User: The target is a class B acid phosphatase from Gammaproteobacteria.

Target sequence: MLGKITRQLIDMHVRRGDAIFFVTGRSPTKTETVSKTLADNFHIPATNMNPVIFAGDKPGQNTKSQWLQDKNIRIFYGDSDNDITAARDVGARGIRILRASNSTYKPLPQAGAFGEEVIVNSEY

Starting minibinder: GVRVTAVVEILPDGRFRGTVIGSDDYGNELTMELTLANRRVFFRRLRRRIDFVREYIDFANWKRRRAQQ

Here is the predicted structure of the unmutated complex.
């Protein structure tokens, strides 16, 4: 189950009329199905929801930063260093959320290391 | 009631660290931190964080009241 704070943030942005984008570095797969699953899981109305973005670092792919710039993203929530640096590189506000401490990912990144704002009670 | 508290400290290396804590009586809470060396930028961003945390708690309460109708 996703964290209460993450769901509340999405709900707040929906109420404000904001466009919602999900950006992942994972390889593209079944964009429409993944997008519908996310919209259903987070209860995002069609008027706010956008197709999930698969970012990459290979030639011919748009990076996370390029997608953030192309979609004019102003606020980007992320749990990794790359999420924060990608936002900073294009002048978007990167806000750090915390990864669950039992993640099998590499050691948890040091939140706040780039001077970014951190939601410290946001573990998911 | 909605409560928003900001705590500011100056670290040994001269950087400013701010913690903004929002809460209410219904279990809604949000805590944000930032650490920056530049005083002017730090306090500008701190004000924005206080406003953001208040907005979050206010929204949570709006949603709760709507659900009680």
């Amino acid at each position: 189950m996703l964290g209460k704070i993450t769901r509340q943030l999405i709900d707040m942005h929906v109420r404000r009329g904001d466009a919602i984008f999900f950006v992942t570095g994972r390889s593209p797969t079944k964009t429409e199905t993944v997008s519908k699953t996310l919209a259903d899981n987070f209860h995002i109305p069609a008027t706010n929801m956008n197709p999930v973005i698969f970012a990459g670092d290979k030639p011919g792919q748009n990076t996370k930063s390029q997608w953030l710039q192309d979609k004019n993203i102003r606020i980007f929530y992320g749990d990794s260093d790359n999420d924060i640096t990608a936002a900073r590189d294009v002048g978007a506000r990167g806000i750090r959320i915390l990864r669950a401490s039992n993640s099998t990912y590499k050691p948890l990144p040091q939140a706040g290391a780039f001077g970014e704002e951190v939601i410290v009670n946001s573990e998911y | 009631g909605v409560r928003v508290t900001a705590v500011v400290e100056i670290l040994p290396d001269g950087r400013f660290r701010g913690t903004v804590i929002g809460s209410d009586d219904y279990g809604n809470e949000l805590t944000m931190e930032l650490t920056l060396a530049n005083r002017r930028v730090f306090f500008r961003r701190l004000r924005r964080r206080i406003d953001f945390v208040r907005e979050y708690i206010d929204f949570a309460n709006w949603k709760r009241r709507r659900a009680q109708q």

Expert: Every structure described here, and every gain, loss or tie, is computed rather than measured.

User: What does the binder mutation T31V do?

Expert: It comes out ahead in the prediction and becomes the incumbent. Like threonine, Val31 hydrogen-bonds through its backbone to the target's Val120 and Asn121 and touches Val120, but it also rests against Asn121. The binder's Gly27 loses a hydrogen bond to the target's Lys4. Replacing a hydroxyl with a methyl plausibly suits the nonpolar neighbor Val120.

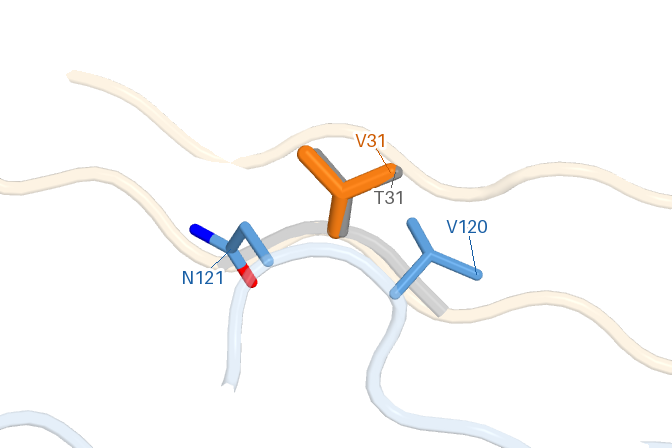
T31V beside the target's Val120 and Asn121, with the old side chain gray, the new one orange and target residues blue. Only one of the repeated predictions is pictured each time, with dashes for its possible hydrogen bonds; the text follows the consensus of the predictions, so the two can differ.

User: What about Y56L?

Expert: It ranks far worse. Tyr56, on the binder's helix, lies against the target's Gln8, Leu9 and Met12; with leucine, no reliable complex emerges. The shorter side chain may not span that surface.

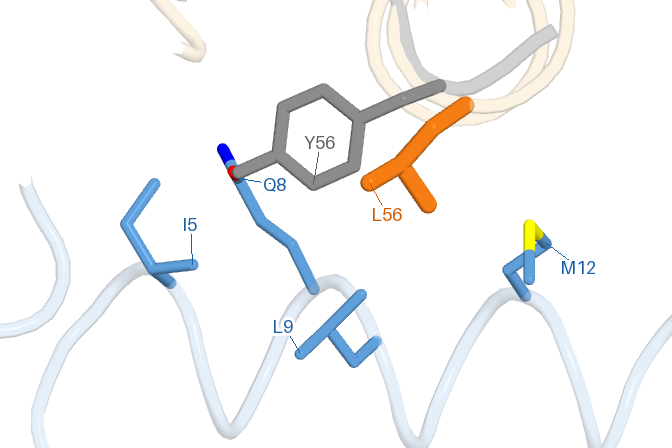
Y56L with the target's Ile5, Gln8, Leu9 and Met12.

User: And E55Y/F59Y?

Expert: The pair is predicted to impair binding. Tyr55 touches the target's Met12 and Arg16 but forfeits glutamate's salt bridge to Arg16. Tyr59 gains a hydrogen bond to the target's Asp11 backbone and leaves Gln8, which now hydrogen-bonds to the binder's Tyr56 instead of Lys63. The lost charge pair may matter, though neither mutation is isolated.

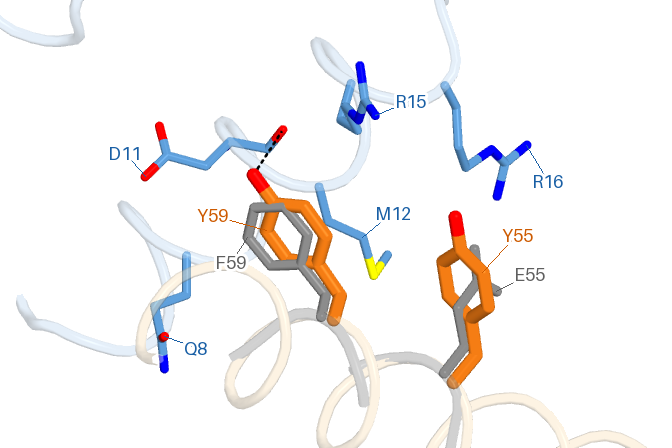
E55Y/F59Y with the target's Gln8, Asp11, Met12, Arg15 and Arg16.

User: How does E33I/F59M fare?

Expert: It is a poorer predicted binder. Ile33 preserves glutamate's contacts, while Met59 keeps the target's Asp11, Met12 and Arg15 but misses Gln8. The binder's Tyr56 also loses Met12, and its Lys63 the bond to Gln8. Looser helix contact could be responsible, but either mutation may contribute.

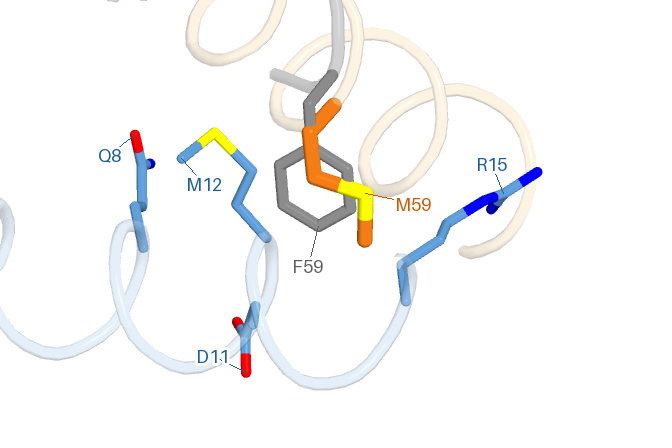
F59M with the target's Gln8, Asp11, Met12 and Arg15.

User: What happens with E33K?

Expert: It ranks worse. This strand position still pairs with the target's Val118 backbone and touches Val120. The binder's Leu30 gains the target's Ile119, while its Tyr56 loses Met12. These contacts do not clearly explain the decline.

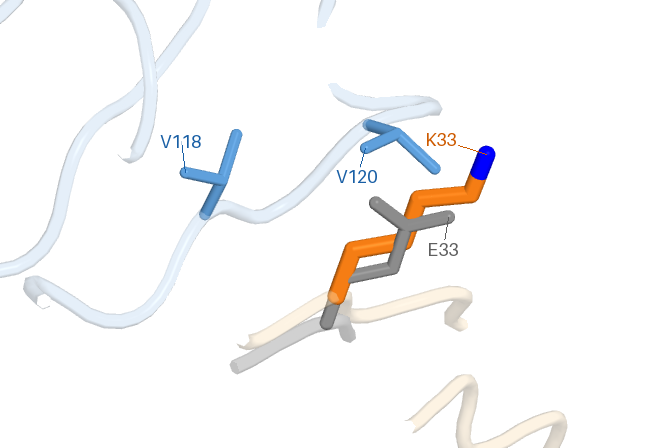
E33K with the target's Val118 and Val120.

User: And E33P/R49V?

Expert: It comes out far ahead in the prediction and is the new incumbent. Proline, lacking an amide hydrogen, gives up the backbone bond to the target's Val118 but nestles against Val118 and Val120. On the helix, Val49 still touches the target's Glu117, shedding both arginine's salt bridge to it and a like-charge encounter with the target's Arg93.

The binder's Leu30 and Met32 gain contacts with the target's Ile119 and Val118 respectively, and its Arg48 gains a backbone hydrogen bond with Arg93. Relief of crowded positive charge is a plausible cause, though the mutations arrive together.

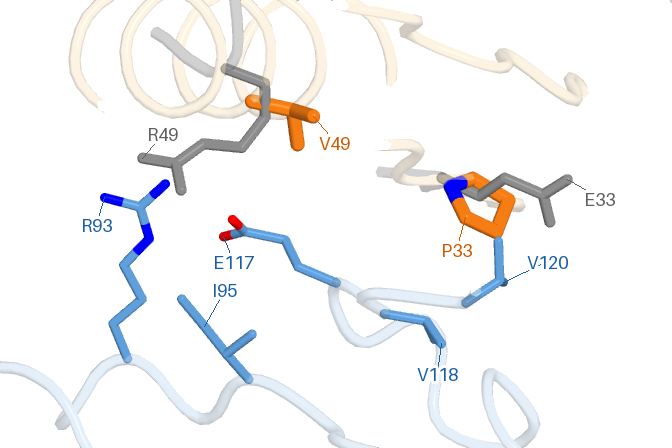
E33P/R49V with the target's Arg93, Ile95, Glu117, Val118 and Val120.

User: What does F52W/Y56R give?

Expert: A much poorer predicted binder, with no dependable placement. The incumbent's Phe52 sits among the target's Leu9, Met12, Tyr77, Arg93 and Ile95, and its Tyr56 covers Ile5, Gln8, Leu9 and Met12. Extra bulk, or a charge on this largely nonpolar surface, could be the problem.

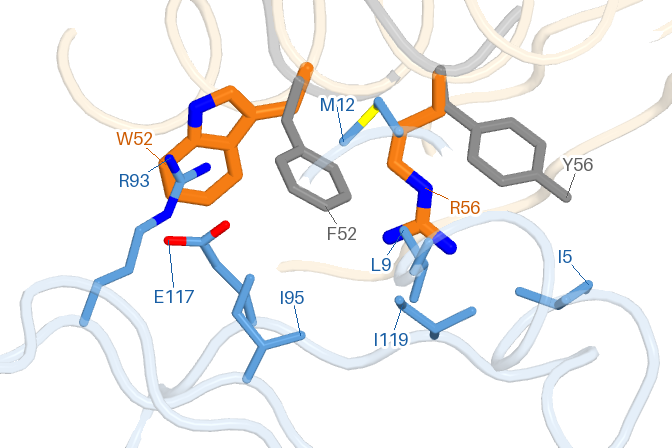
F52W/Y56R overlaid on the earlier pose, with the target's Ile5, Leu9, Met12, Arg93, Ile95, Glu117 and Ile119.

User: How about K63V?

Expert: It falls far behind in the prediction, leaving the binding mode uncertain. The binder's Lys63 hydrogen-bonds to the target's Gln8 and forms a salt bridge with Asp11. Valine's side chain can do neither, which probably accounts for the loss.

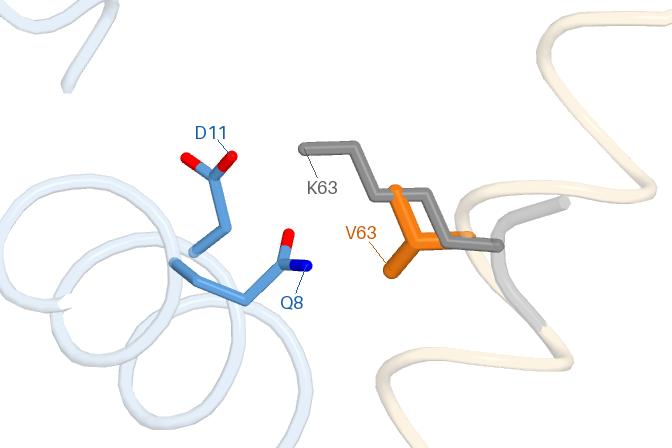
K63V overlaid on the earlier pose, with the target's Gln8 and Asp11.

User: What is the effect of R48W?

Expert: It is predicted to impair binding severely, and no trustworthy pose remains. Despite their like charges, the binder's Arg48 lies against the target's Arg93, with a backbone hydrogen bond, and also forms a salt bridge with Glu117. Tryptophan cannot supply that charge pair and may fit poorly.

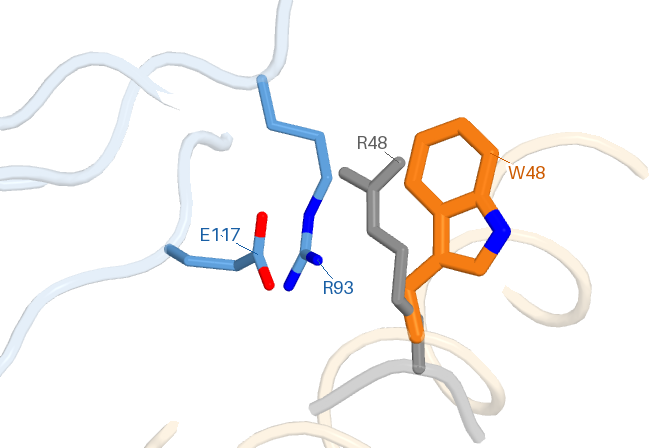
R48W with the target's Arg93 and Glu117.

User: And E55D?

Expert: It ranks far worse, without a convincing complex. The binder's Glu55 touches the target's Met12 and pairs with Arg16. Aspartate keeps the charge but is one carbon shorter and less favorable in helices, so reach or helix stability may suffer.

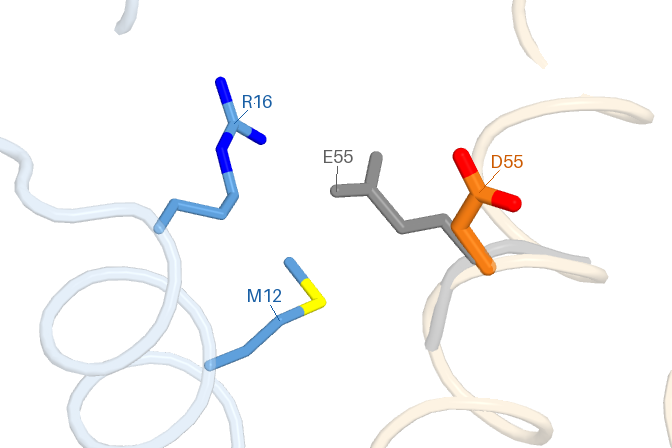
E55D overlaid on the earlier pose, with the target's Met12 and Arg16.

User: What comes of V49E/A60E?

Expert: The prediction puts it far behind and cannot place it reliably. The binder's Val49 touches the target's Glu117, while its Ala60 only grazes Gln8. An acid beside Glu117 could be repelled, although Glu60 may share the blame.

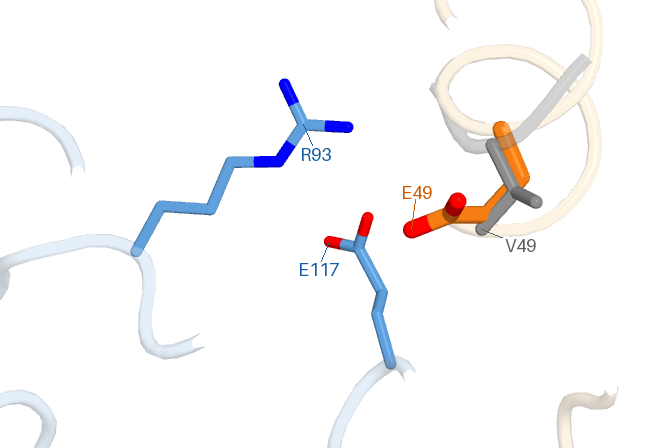
V49E overlaid on the earlier pose, with the target's Arg93 and Glu117.

User: How does F52S do?

Expert: It is a far poorer predicted binder, lacking a well-defined pose. Small, polar serine presumably leaves empty the space where phenylalanine meets the target's Leu9, Met12, Tyr77, Arg93 and Ile95.

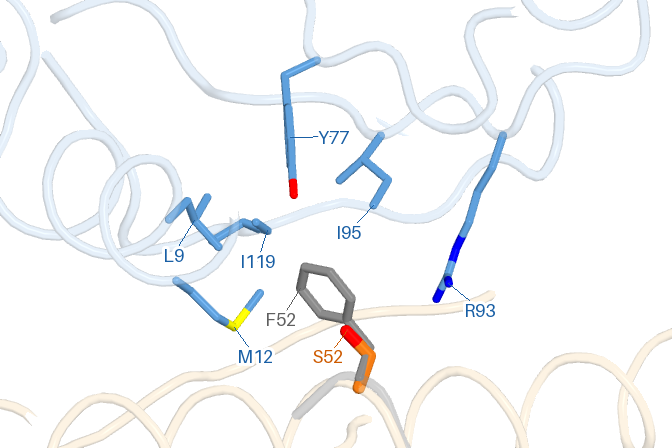
F52S overlaid on the earlier pose, with the target's Leu9, Met12, Tyr77, Arg93, Ile95 and Ile119.

User: And L34F/R66L?

Expert: The pair ranks much worse and yields no credible docking. The binder's Leu34 touches the target's Glu117, whereas its Arg66 has no consistent partner. Those contacts leave the cause unclear.

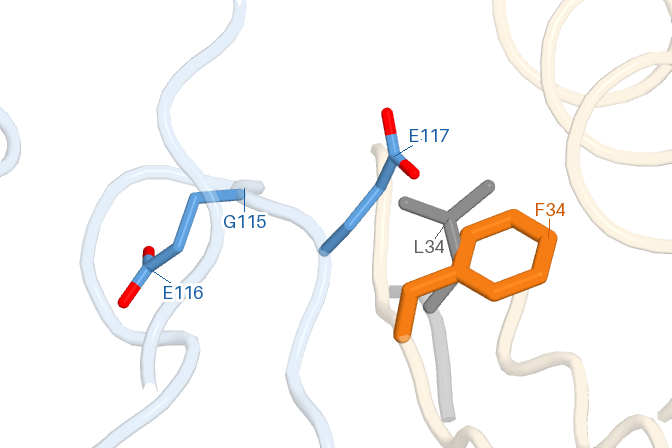
L34F overlaid on the earlier pose, with the target's Gly115, Glu116 and Glu117.

User: What about V31Y?

Expert: It is predicted to impair binding greatly, with no secure pose. The binder's Val31 sits against the target's Val120 and Asn121 and bonds to both through its backbone. This spot may prefer a compact, beta-branched side chain like valine or threonine to a large ring.

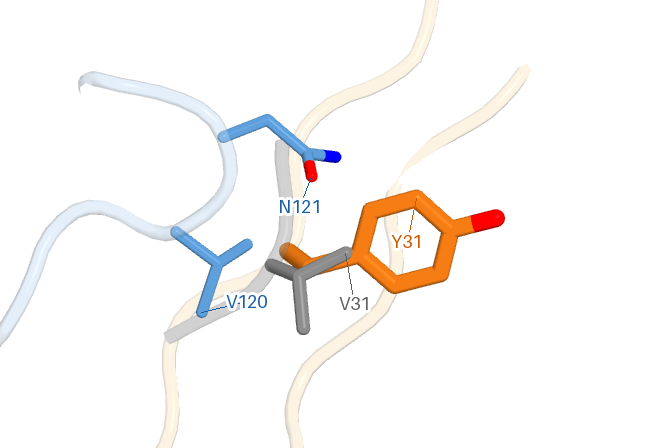
V31Y with the target's Val120 and Asn121.

User: How does Y56H compare?

Expert: It lands far behind in the prediction, its placement unresolved. Histidine offers a ring, but a smaller, more polar one that may cover the target's Ile5, Gln8, Leu9 and Met12 less well than tyrosine.

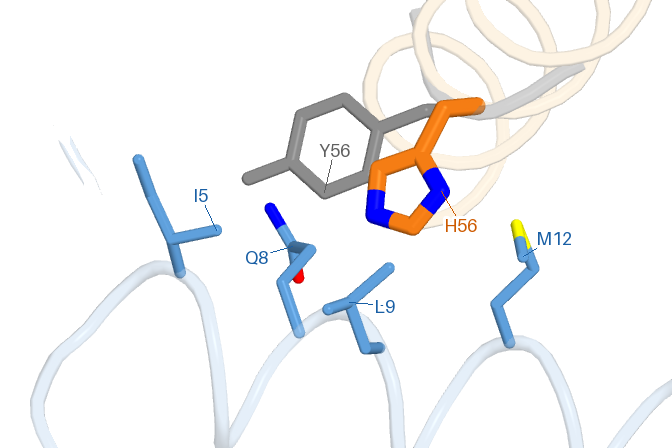
Y56H overlaid on the earlier pose, with the target's Ile5, Gln8, Leu9 and Met12.

User: And Y56Q?

Expert: It also ranks far worse, with no reliable arrangement. Glutamine can hydrogen-bond but lacks the broad aromatic face that this patch of target helix seems to favor.

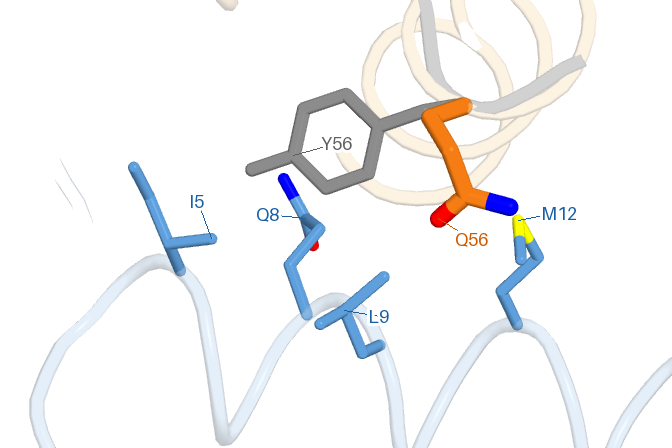
Y56Q overlaid on the earlier pose, with the target's Ile5, Gln8, Leu9 and Met12.

User: What does P33Q do?

Expert: It is predicted to improve binding and takes over as incumbent. Gln33 trades proline's nonpolar contact with the target's Val118 for a restored backbone hydrogen bond, still touching Val120. Better strand pairing is a likely reason, though glutamate, isoleucine and lysine make that bond too, so it cannot explain every ranking here. The gain also suggests that Val49, rather than proline, drove the earlier E33P/R49V advance.

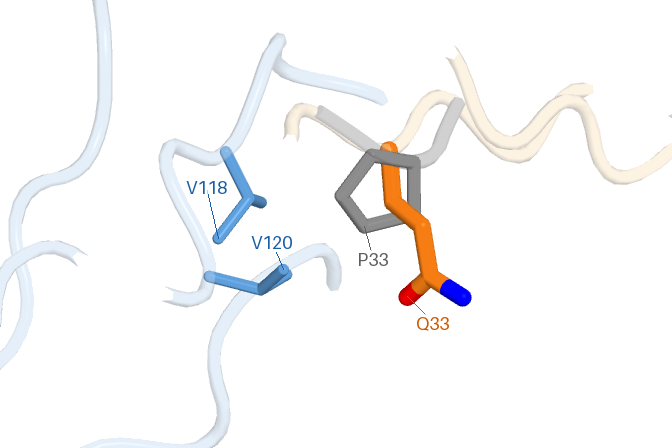
P33Q with the target's Val118 and Val120.

User: And V49R/Y56F?

Expert: It is a much poorer predicted binder. Arg49 regains its salt bridge with the target's Glu117 but again brings positive charge near Arg93. Phe56 lacks tyrosine's hydroxyl, keeps the target's Ile5, Gln8 and Leu9, and adds Met12, which this incumbent's Tyr56 misses. The binder's Met32 and Leu36 lose the target's Val118 and Gly115 respectively, and its Arg48 loses the backbone bond with Arg93. This fits arginine being unfavorable at 49, but Phe56 may contribute.

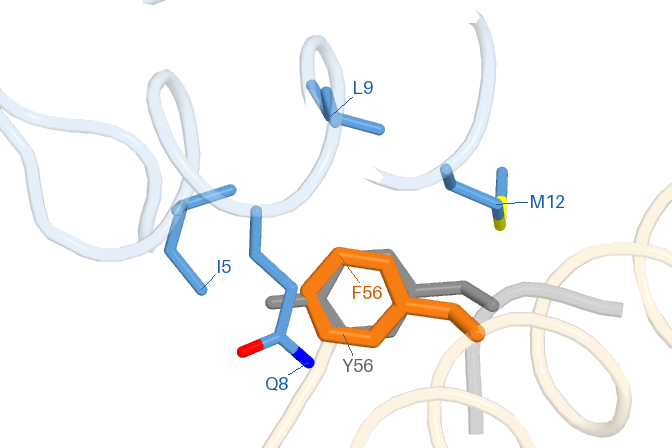
Y56F with the target's Ile5, Gln8, Leu9 and Met12.

User: What about M32L/L34Y?

Expert: It ranks about level, so the incumbent stays. Leu32 keeps methionine's contacts with the target's Glu117 and Ile119 but misses Val118, while Tyr34 touches Glu117 as leucine does. The binder's Arg48 loses its backbone bond with the target's Arg93. These strand positions appear to have some latitude, even for a ring at 34.

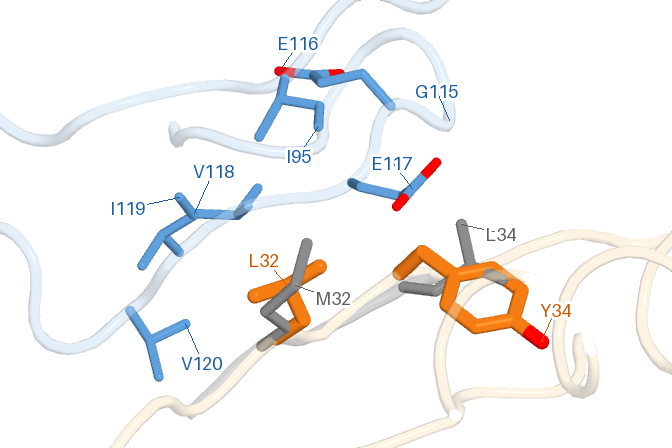
M32L/L34Y with the target's Ile95 and Gly115 through Val120.

User: Which design is best overall?

Expert: The one carrying T31V/E33Q/R49V, which ranks far better than the start and has a confidently predicted interface.

Its sequence: GVRVTAVVEILPDGRFRGTVIGSDDYGNELVMQLTLANRRVFFRRLRRVIDFVREYIDFANWKRRRAQQ

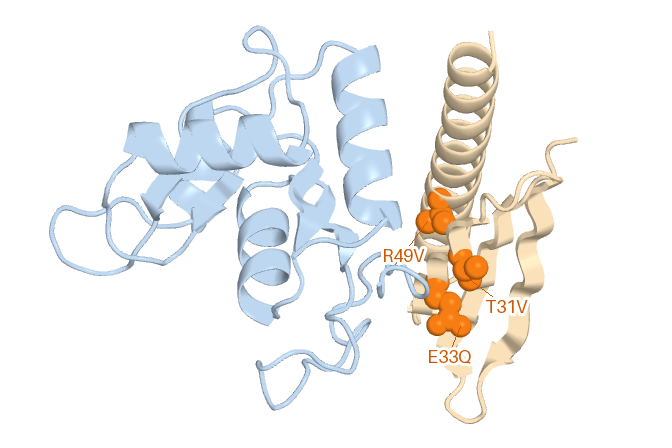
The final complex, with the target pale blue, the binder pale orange and side chains that differ from the start as orange spheres.

User: What does this target want from a binder?

Expert: The predictions favor a strand paired with the target's Val118 to Asn121, plus a helix covering its Ile5 to Arg16 and reaching Arg93 and Glu117. On the binder's strand, they prefer compact valine at 31, hydrophobic residues at 30, 32 and 34, and glutamine at 33, with its backbone free to hydrogen-bond.

On the binder's helix, they favor Phe52 and Tyr56 against the nonpolar patch around the target's Leu9, and, less certainly, Phe59 against Met12 and Arg15. Salt bridges flank these rings: binder Arg48 to target Glu117, Glu55 to Arg16, and Lys63 to Asp11. Position 49 seems best small and uncharged.

In the binder, the predictions argue against smaller or more polar replacements at 52 and 56, a bulky ring at 31, removing or shortening those charged side chains, and probably either charge at 49.